# Editing a minibinder against a Nocardioides DUF6752 protein

The target is a DUF6752 domain-containing protein from Nocardioides.

Target sequence: MAQLNRHNVREGLQRFGPVKLRIEVAKLAKRVAELEDEVQECRRDQHRLAELTDIVQELLVPLSRRDQAAVDEVLAKYTEQLG

Starting binder sequence: SRRRRRRARRELMRRKVEAADRFLAEGFEIPAVQGEIERAAAAGESGEVLRRLQRELEALVERFWRDADELMRLLAQ

Nothing here has been measured in a laboratory: all structures and effects on binding are computed predictions.

Round 1. W65R, in the binder's second helix, is disfavored by the calculation. The tryptophan rests against target L63, R66 and V71 and hydrogen-bonds to Q68, whereas the arginine variant cannot be placed reliably on the target. Trading a broad ring for a positive charge beside target R66 is a plausible cause. The starting design remains the template, the best design so far and the base for the next edit.

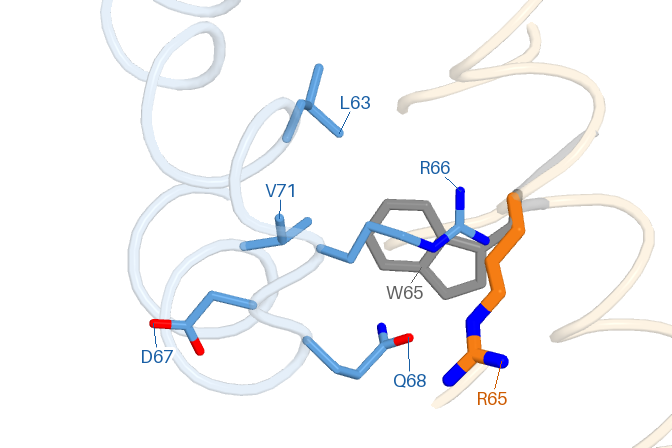
W65R overlaid on the earlier pose, with the old side chain gray, the new one orange and target L63, R66, Q68 and V71 blue. Dashes in these pictures mark polar contacts in a single prediction; some don't hold up in repeat predictions, and the text doesn't count them.

Round 2. With V17I and P31I, both in the first helix, the modelled interface improves. Binder V17 lay against target R48, while I17 meets D45 and L49. Binder P31 had no lasting partner, but I31 reaches target L75 and A76. Binder R14 also gains salt bridges to target E41 and D45. Added nonpolar surface probably helps, though neither edit can be credited alone. Both enter the template.

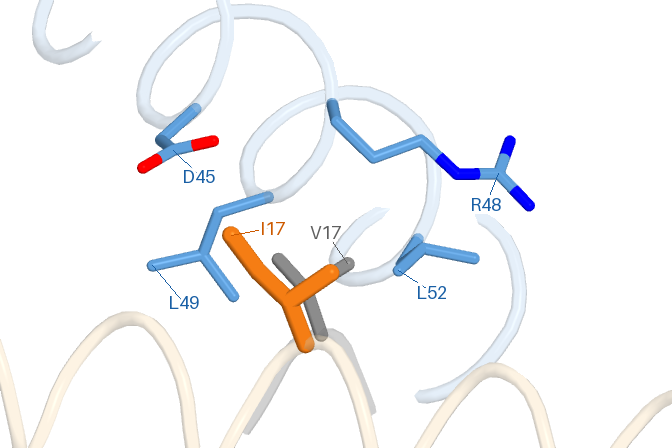
V17I beside target D45, R48, L49 and L52.

Round 3. I17Q and M72N, one in each helix, are strongly disfavored. In the template, I17 contacts target D45 and L49, and the binder's M72 contacts target L63. The variant has no dependable binding pose, so its contacts cannot be read. Polar amides presumably make poor covers for these leucines, but either edit could be responsible.

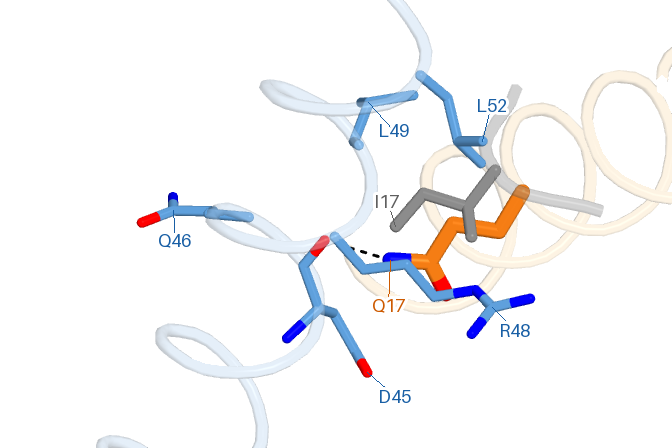
I17Q near target D45, R48, L49 and L52.

Round 4. The calculation favors M13V in the first helix together with V61K in the second. Methionine spread over target D45, Q46 and L49, while valine only grazes D45 and L49. At binder position 61, a glancing contact with target Q68 becomes proper packing, perhaps because lysine is longer and suits a polar neighbor. The contributions are not separated, and both edits are kept.

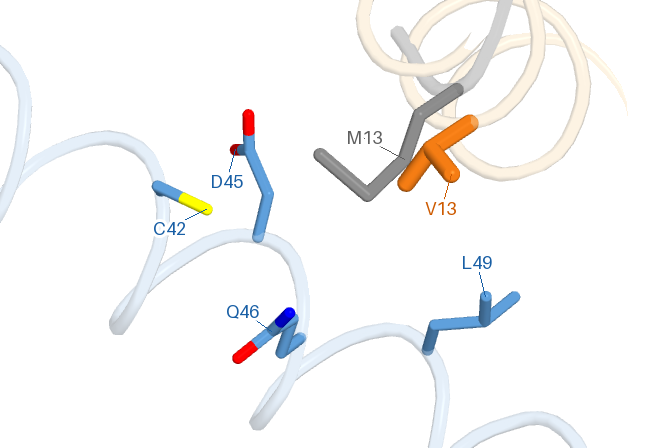
M13V facing target C42, D45, Q46 and L49.

Round 5. G27L in the first helix and K61S in the second leave the modelled interface about level. Glycine hardly reached target L75, whereas leucine settles against L59 and L75. Serine, however, gives up the lysine's contact with target Q68, and packing shifts around binder F23, L24 and F28. Gains and losses may cancel, and the template is unchanged.

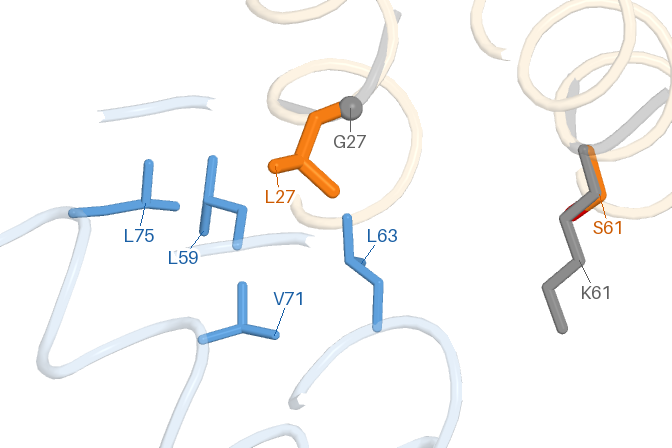
G27L and K61S, with the old binder overlaid on the new pose, near target L59, L63, V71 and L75.

Round 6. W65Y is favored by the calculation. Tyrosine keeps the packing against target L63 and R66 and the hydrogen bond to Q68, but lets go of V71. Elsewhere, binder V13, K16 and I30 pick up target D45, L49 and Q68 respectively, while binder D69 loses its salt bridge to target R66. A smaller ring that still donates a hydrogen bond may let the whole binder seat better. Y65 joins the template.

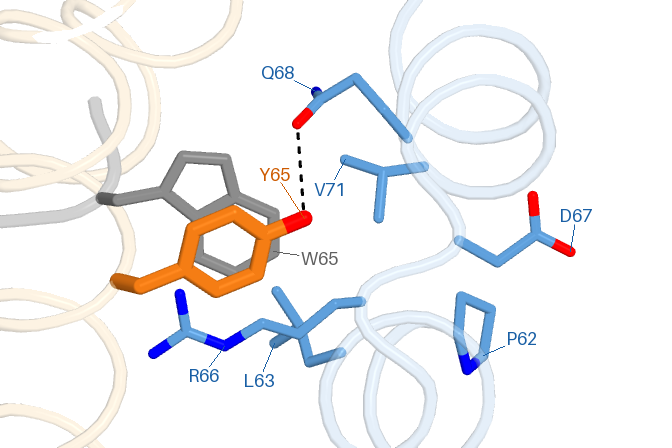
W65Y among target L63, R66, Q68 and V71.

Round 7. The modelled interface deteriorates sharply with Y65D and L75H, both in the second helix. Aspartate only brushes target R66, losing the tyrosine's hold on L63 and Q68, and binder I30 and K61 also leave target Q68. Histidine still touches target V56, as the leucine did. The contacts point toward the missing ring, although a more polar residue against that valine may cost something too.

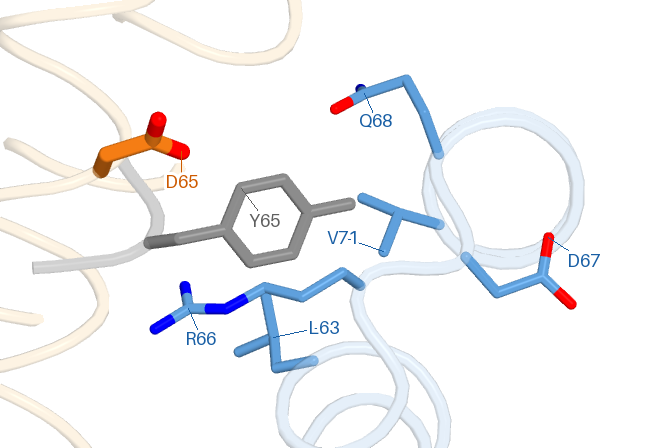
Y65D beside target L63, R66, D67 and Q68.

Round 8. V13H and I17K, a turn apart on the first helix, are heavily disfavored. Histidine keeps target L49 and exchanges D45 for Q46. Binder I17 by now spans target D45, R48, L49 and L52, of which lysine retains only D45. Binder R14 also loses its salt bridges. A charged tip seems ill suited to this partly nonpolar patch, even with an acid nearby, though the histidine may share the blame.

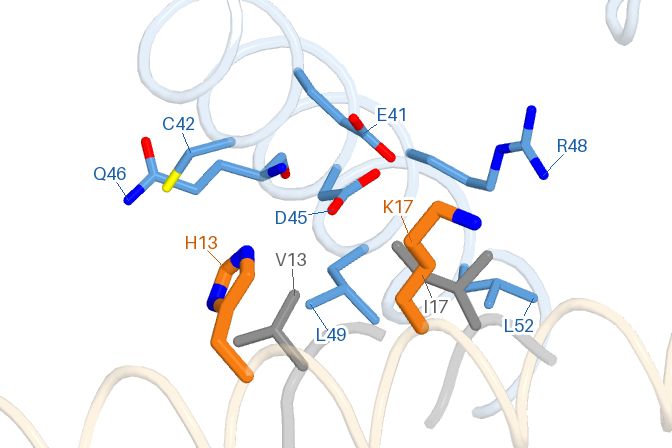
I17K and V13H opposite target D45, Q46, R48, L49 and L52.

Round 9. Under Y65Q alone, the modelled interface deteriorates greatly. Glutamine holds none of the tyrosine's contacts with target L63, R66 and Q68, and the distant salt bridge from binder R10 to target E38 disappears. The ability to hydrogen-bond is apparently not enough here. The ring probably both supplies packing surface and holds the polar group in place.

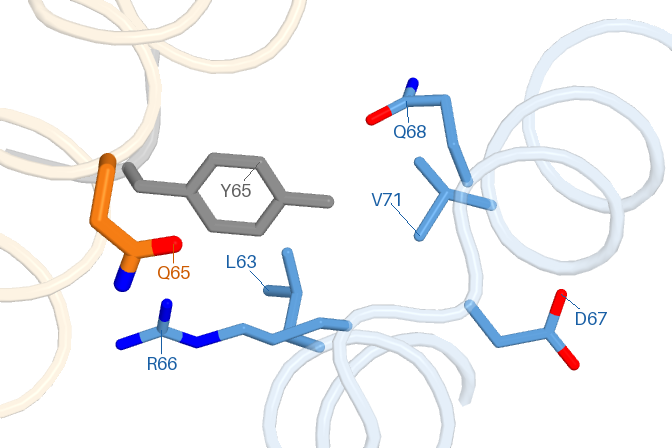
Y65Q near target L63, R66 and Q68.

Round 10. The calculation strongly disfavors Y65P combined with A68L, a turn further along the second helix. Proline makes no steady contact where tyrosine engaged target L63, R66 and Q68, and it tends to distort helices. Alanine sat against target L63, yet the larger leucine merely skims V56 and L63. Ring loss, backbone strain and crowding are all possible causes.

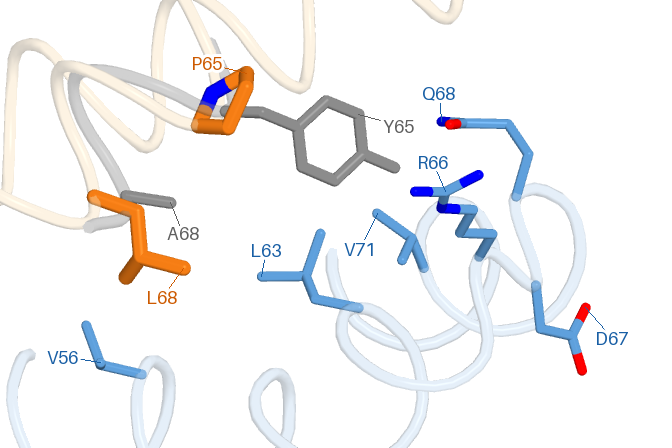
Y65P and A68L with target V56, L63, R66 and Q68.

Round 11. F28M, in the first helix, is neither favored nor disfavored. Phenylalanine covers target L75, T79 and L82, and methionine keeps the leucines while dropping T79. A flexible nonpolar chain seems an adequate substitute for this ring. With nothing gained, the template keeps F28.

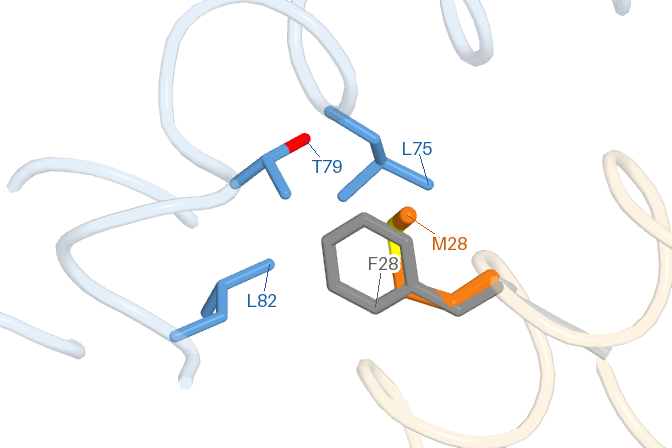
F28M against target L75, T79 and L82.

Round 12. I30M, also in the first helix, makes the modelled interface deteriorate markedly. Isoleucine presses on target Q68, whereas methionine makes only faint contact with Q68, D72 and L75. Neighboring binder I31 loses target D72, and a new contact between binder F64 and target L75 does not compensate. Since both side chains are nonpolar, isoleucine's compact, branched shape is probably what matters.

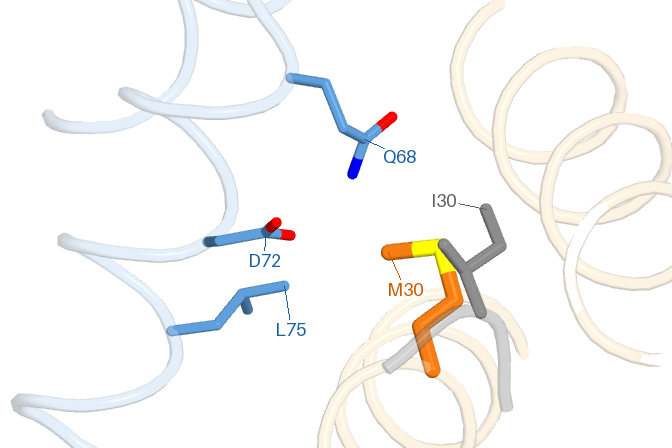
I30M beside target Q68, D72 and L75.

Round 13. With F28L, the modelled interface holds steady. Leucine retains target L82 but loses the phenylalanine's contacts with L75 and T79. Together with the methionine result, this suggests that the site accepts nonpolar side chains of various shapes. F28 again stays in the template.

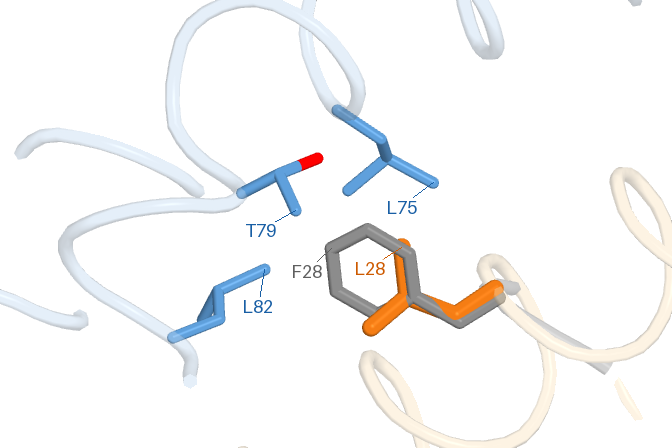
F28L near target L75, T79 and L82.

Round 14. V13I, paired with the reversion Y65W, is disfavored. Isoleucine keeps target L49 but loses the valine's contact with D45. Tryptophan regains target V71, and binder D69 again pairs with target R66. However, binder K16 and I30 lose the contacts that arrived with tyrosine, and binder R14 parts from target E41. This agrees with the earlier preference for tyrosine, leaving the effect of V13I uncertain.

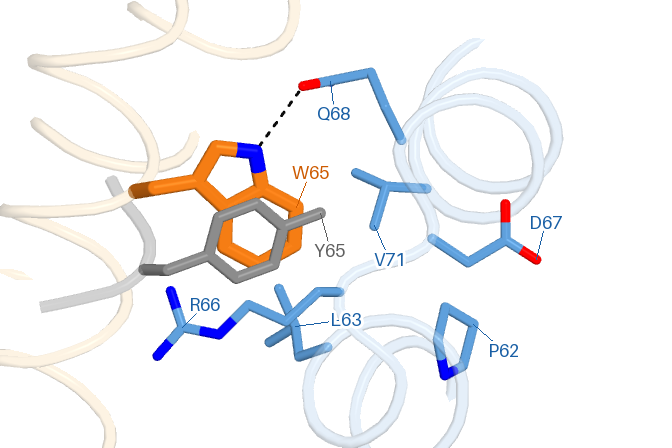
Y65W among target L63, R66, Q68 and V71.

Round 15. The modelled interface deteriorates with R14H and I31K in the first helix. Arginine's salt bridges to target E41 and D45 give way to a hydrogen bond from histidine to D45. Where isoleucine lay against target D72 and L75, lysine scarcely reaches D72 and A76. A shorter, mostly neutral residue likely serves the acidic patch less well, and the lost nonpolar packing may add to the cost.

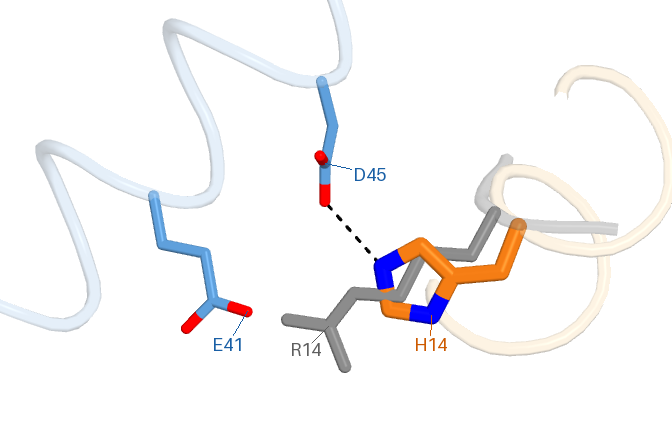
R14H facing target E41 and D45.

Round 16. Y65R is disfavored by a wide margin. The tyrosine's packing and its hydrogen bond to target Q68 vanish, and the new positive charge sits close to target R66. Binder I17, I30 and L75 lose contacts as well. Repulsion probably contributes, but neutral glutamine also fared badly, so the missing aromatic ring is the more general explanation.

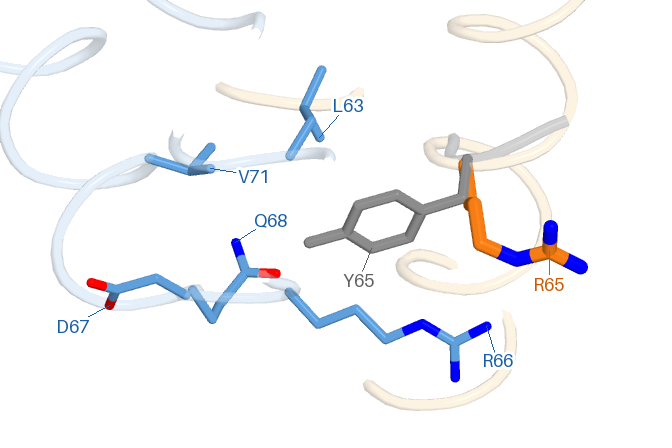
Y65R beside target L63, R66, D67 and Q68.

Round 17. D21E and R22E, adjacent in the first helix, improve the modelled interface. Binder E21 preserves the aspartate's salt bridge to target R48, and its longer chain also lies against L52. Binder position 22 has no steady target contact before or after, so contacts cannot explain any part it plays. Binder F23 loses target L59. The added reach of E21 is a plausible but unisolated cause, and both edits are kept.

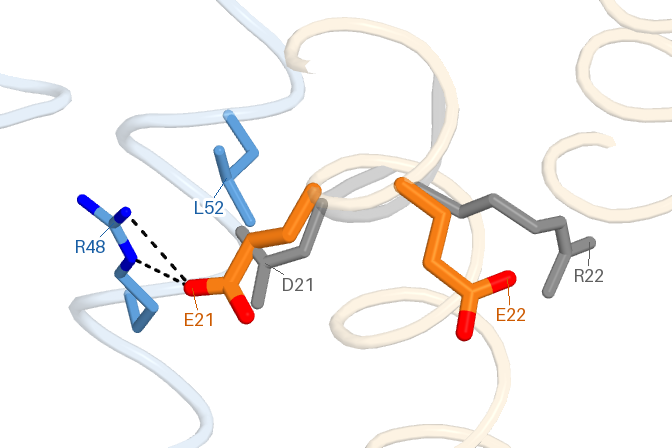
D21E and R22E with target R48 and L52.

This last template is the best design overall, and the calculation favors it greatly over the start. It carries M13V, V17I, D21E, R22E, P31I, V61K and W65Y, and its interface is predicted with confidence.

Final binder sequence: SRRRRRRARRELVRRKIEAAEEFLAEGFEIIAVQGEIERAAAAGESGEVLRRLQRELEALKERFYRDADELMRLLAQ

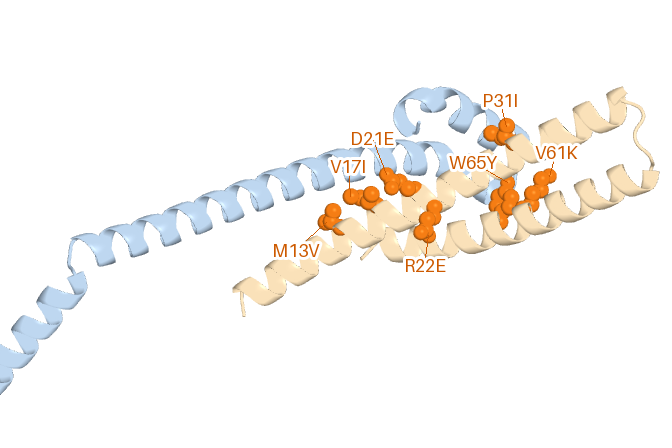
The final complex, with the target pale blue, the binder pale orange and side chains that differ from the start as orange spheres.

Against this target, the predictions favor a first helix that combines matched charges with nonpolar packing. Binder R10 pairs with target E38, binder R14 with target E41 and D45, and binder E21 with target R48. Among these charges, the branched V13 and I17 cover the patch around target L49. Further along, isoleucines at binder positions 30 and 31 suit target Q68, D72 and L75. Position 30 appears sensitive to shape, whereas position 28 accepts phenylalanine, methionine or leucine.

On the second helix, the clearest predicted preference is for a hydrogen-bonding aromatic at position 65, with tyrosine ahead of tryptophan, to meet target L63, R66 and Q68. Binder K61 also rests on target Q68, while binder F64, A68, L71, M72 and L75 cover the nonpolar surface formed by target V56, L60, L63 and V71.

The predictions argue against removing the ring at binder position 65 or placing methionine at 30. Less certainly, because those edits came in pairs, they also argue against polar or charged residues at 17 and 31, and against giving up the arginine at 14.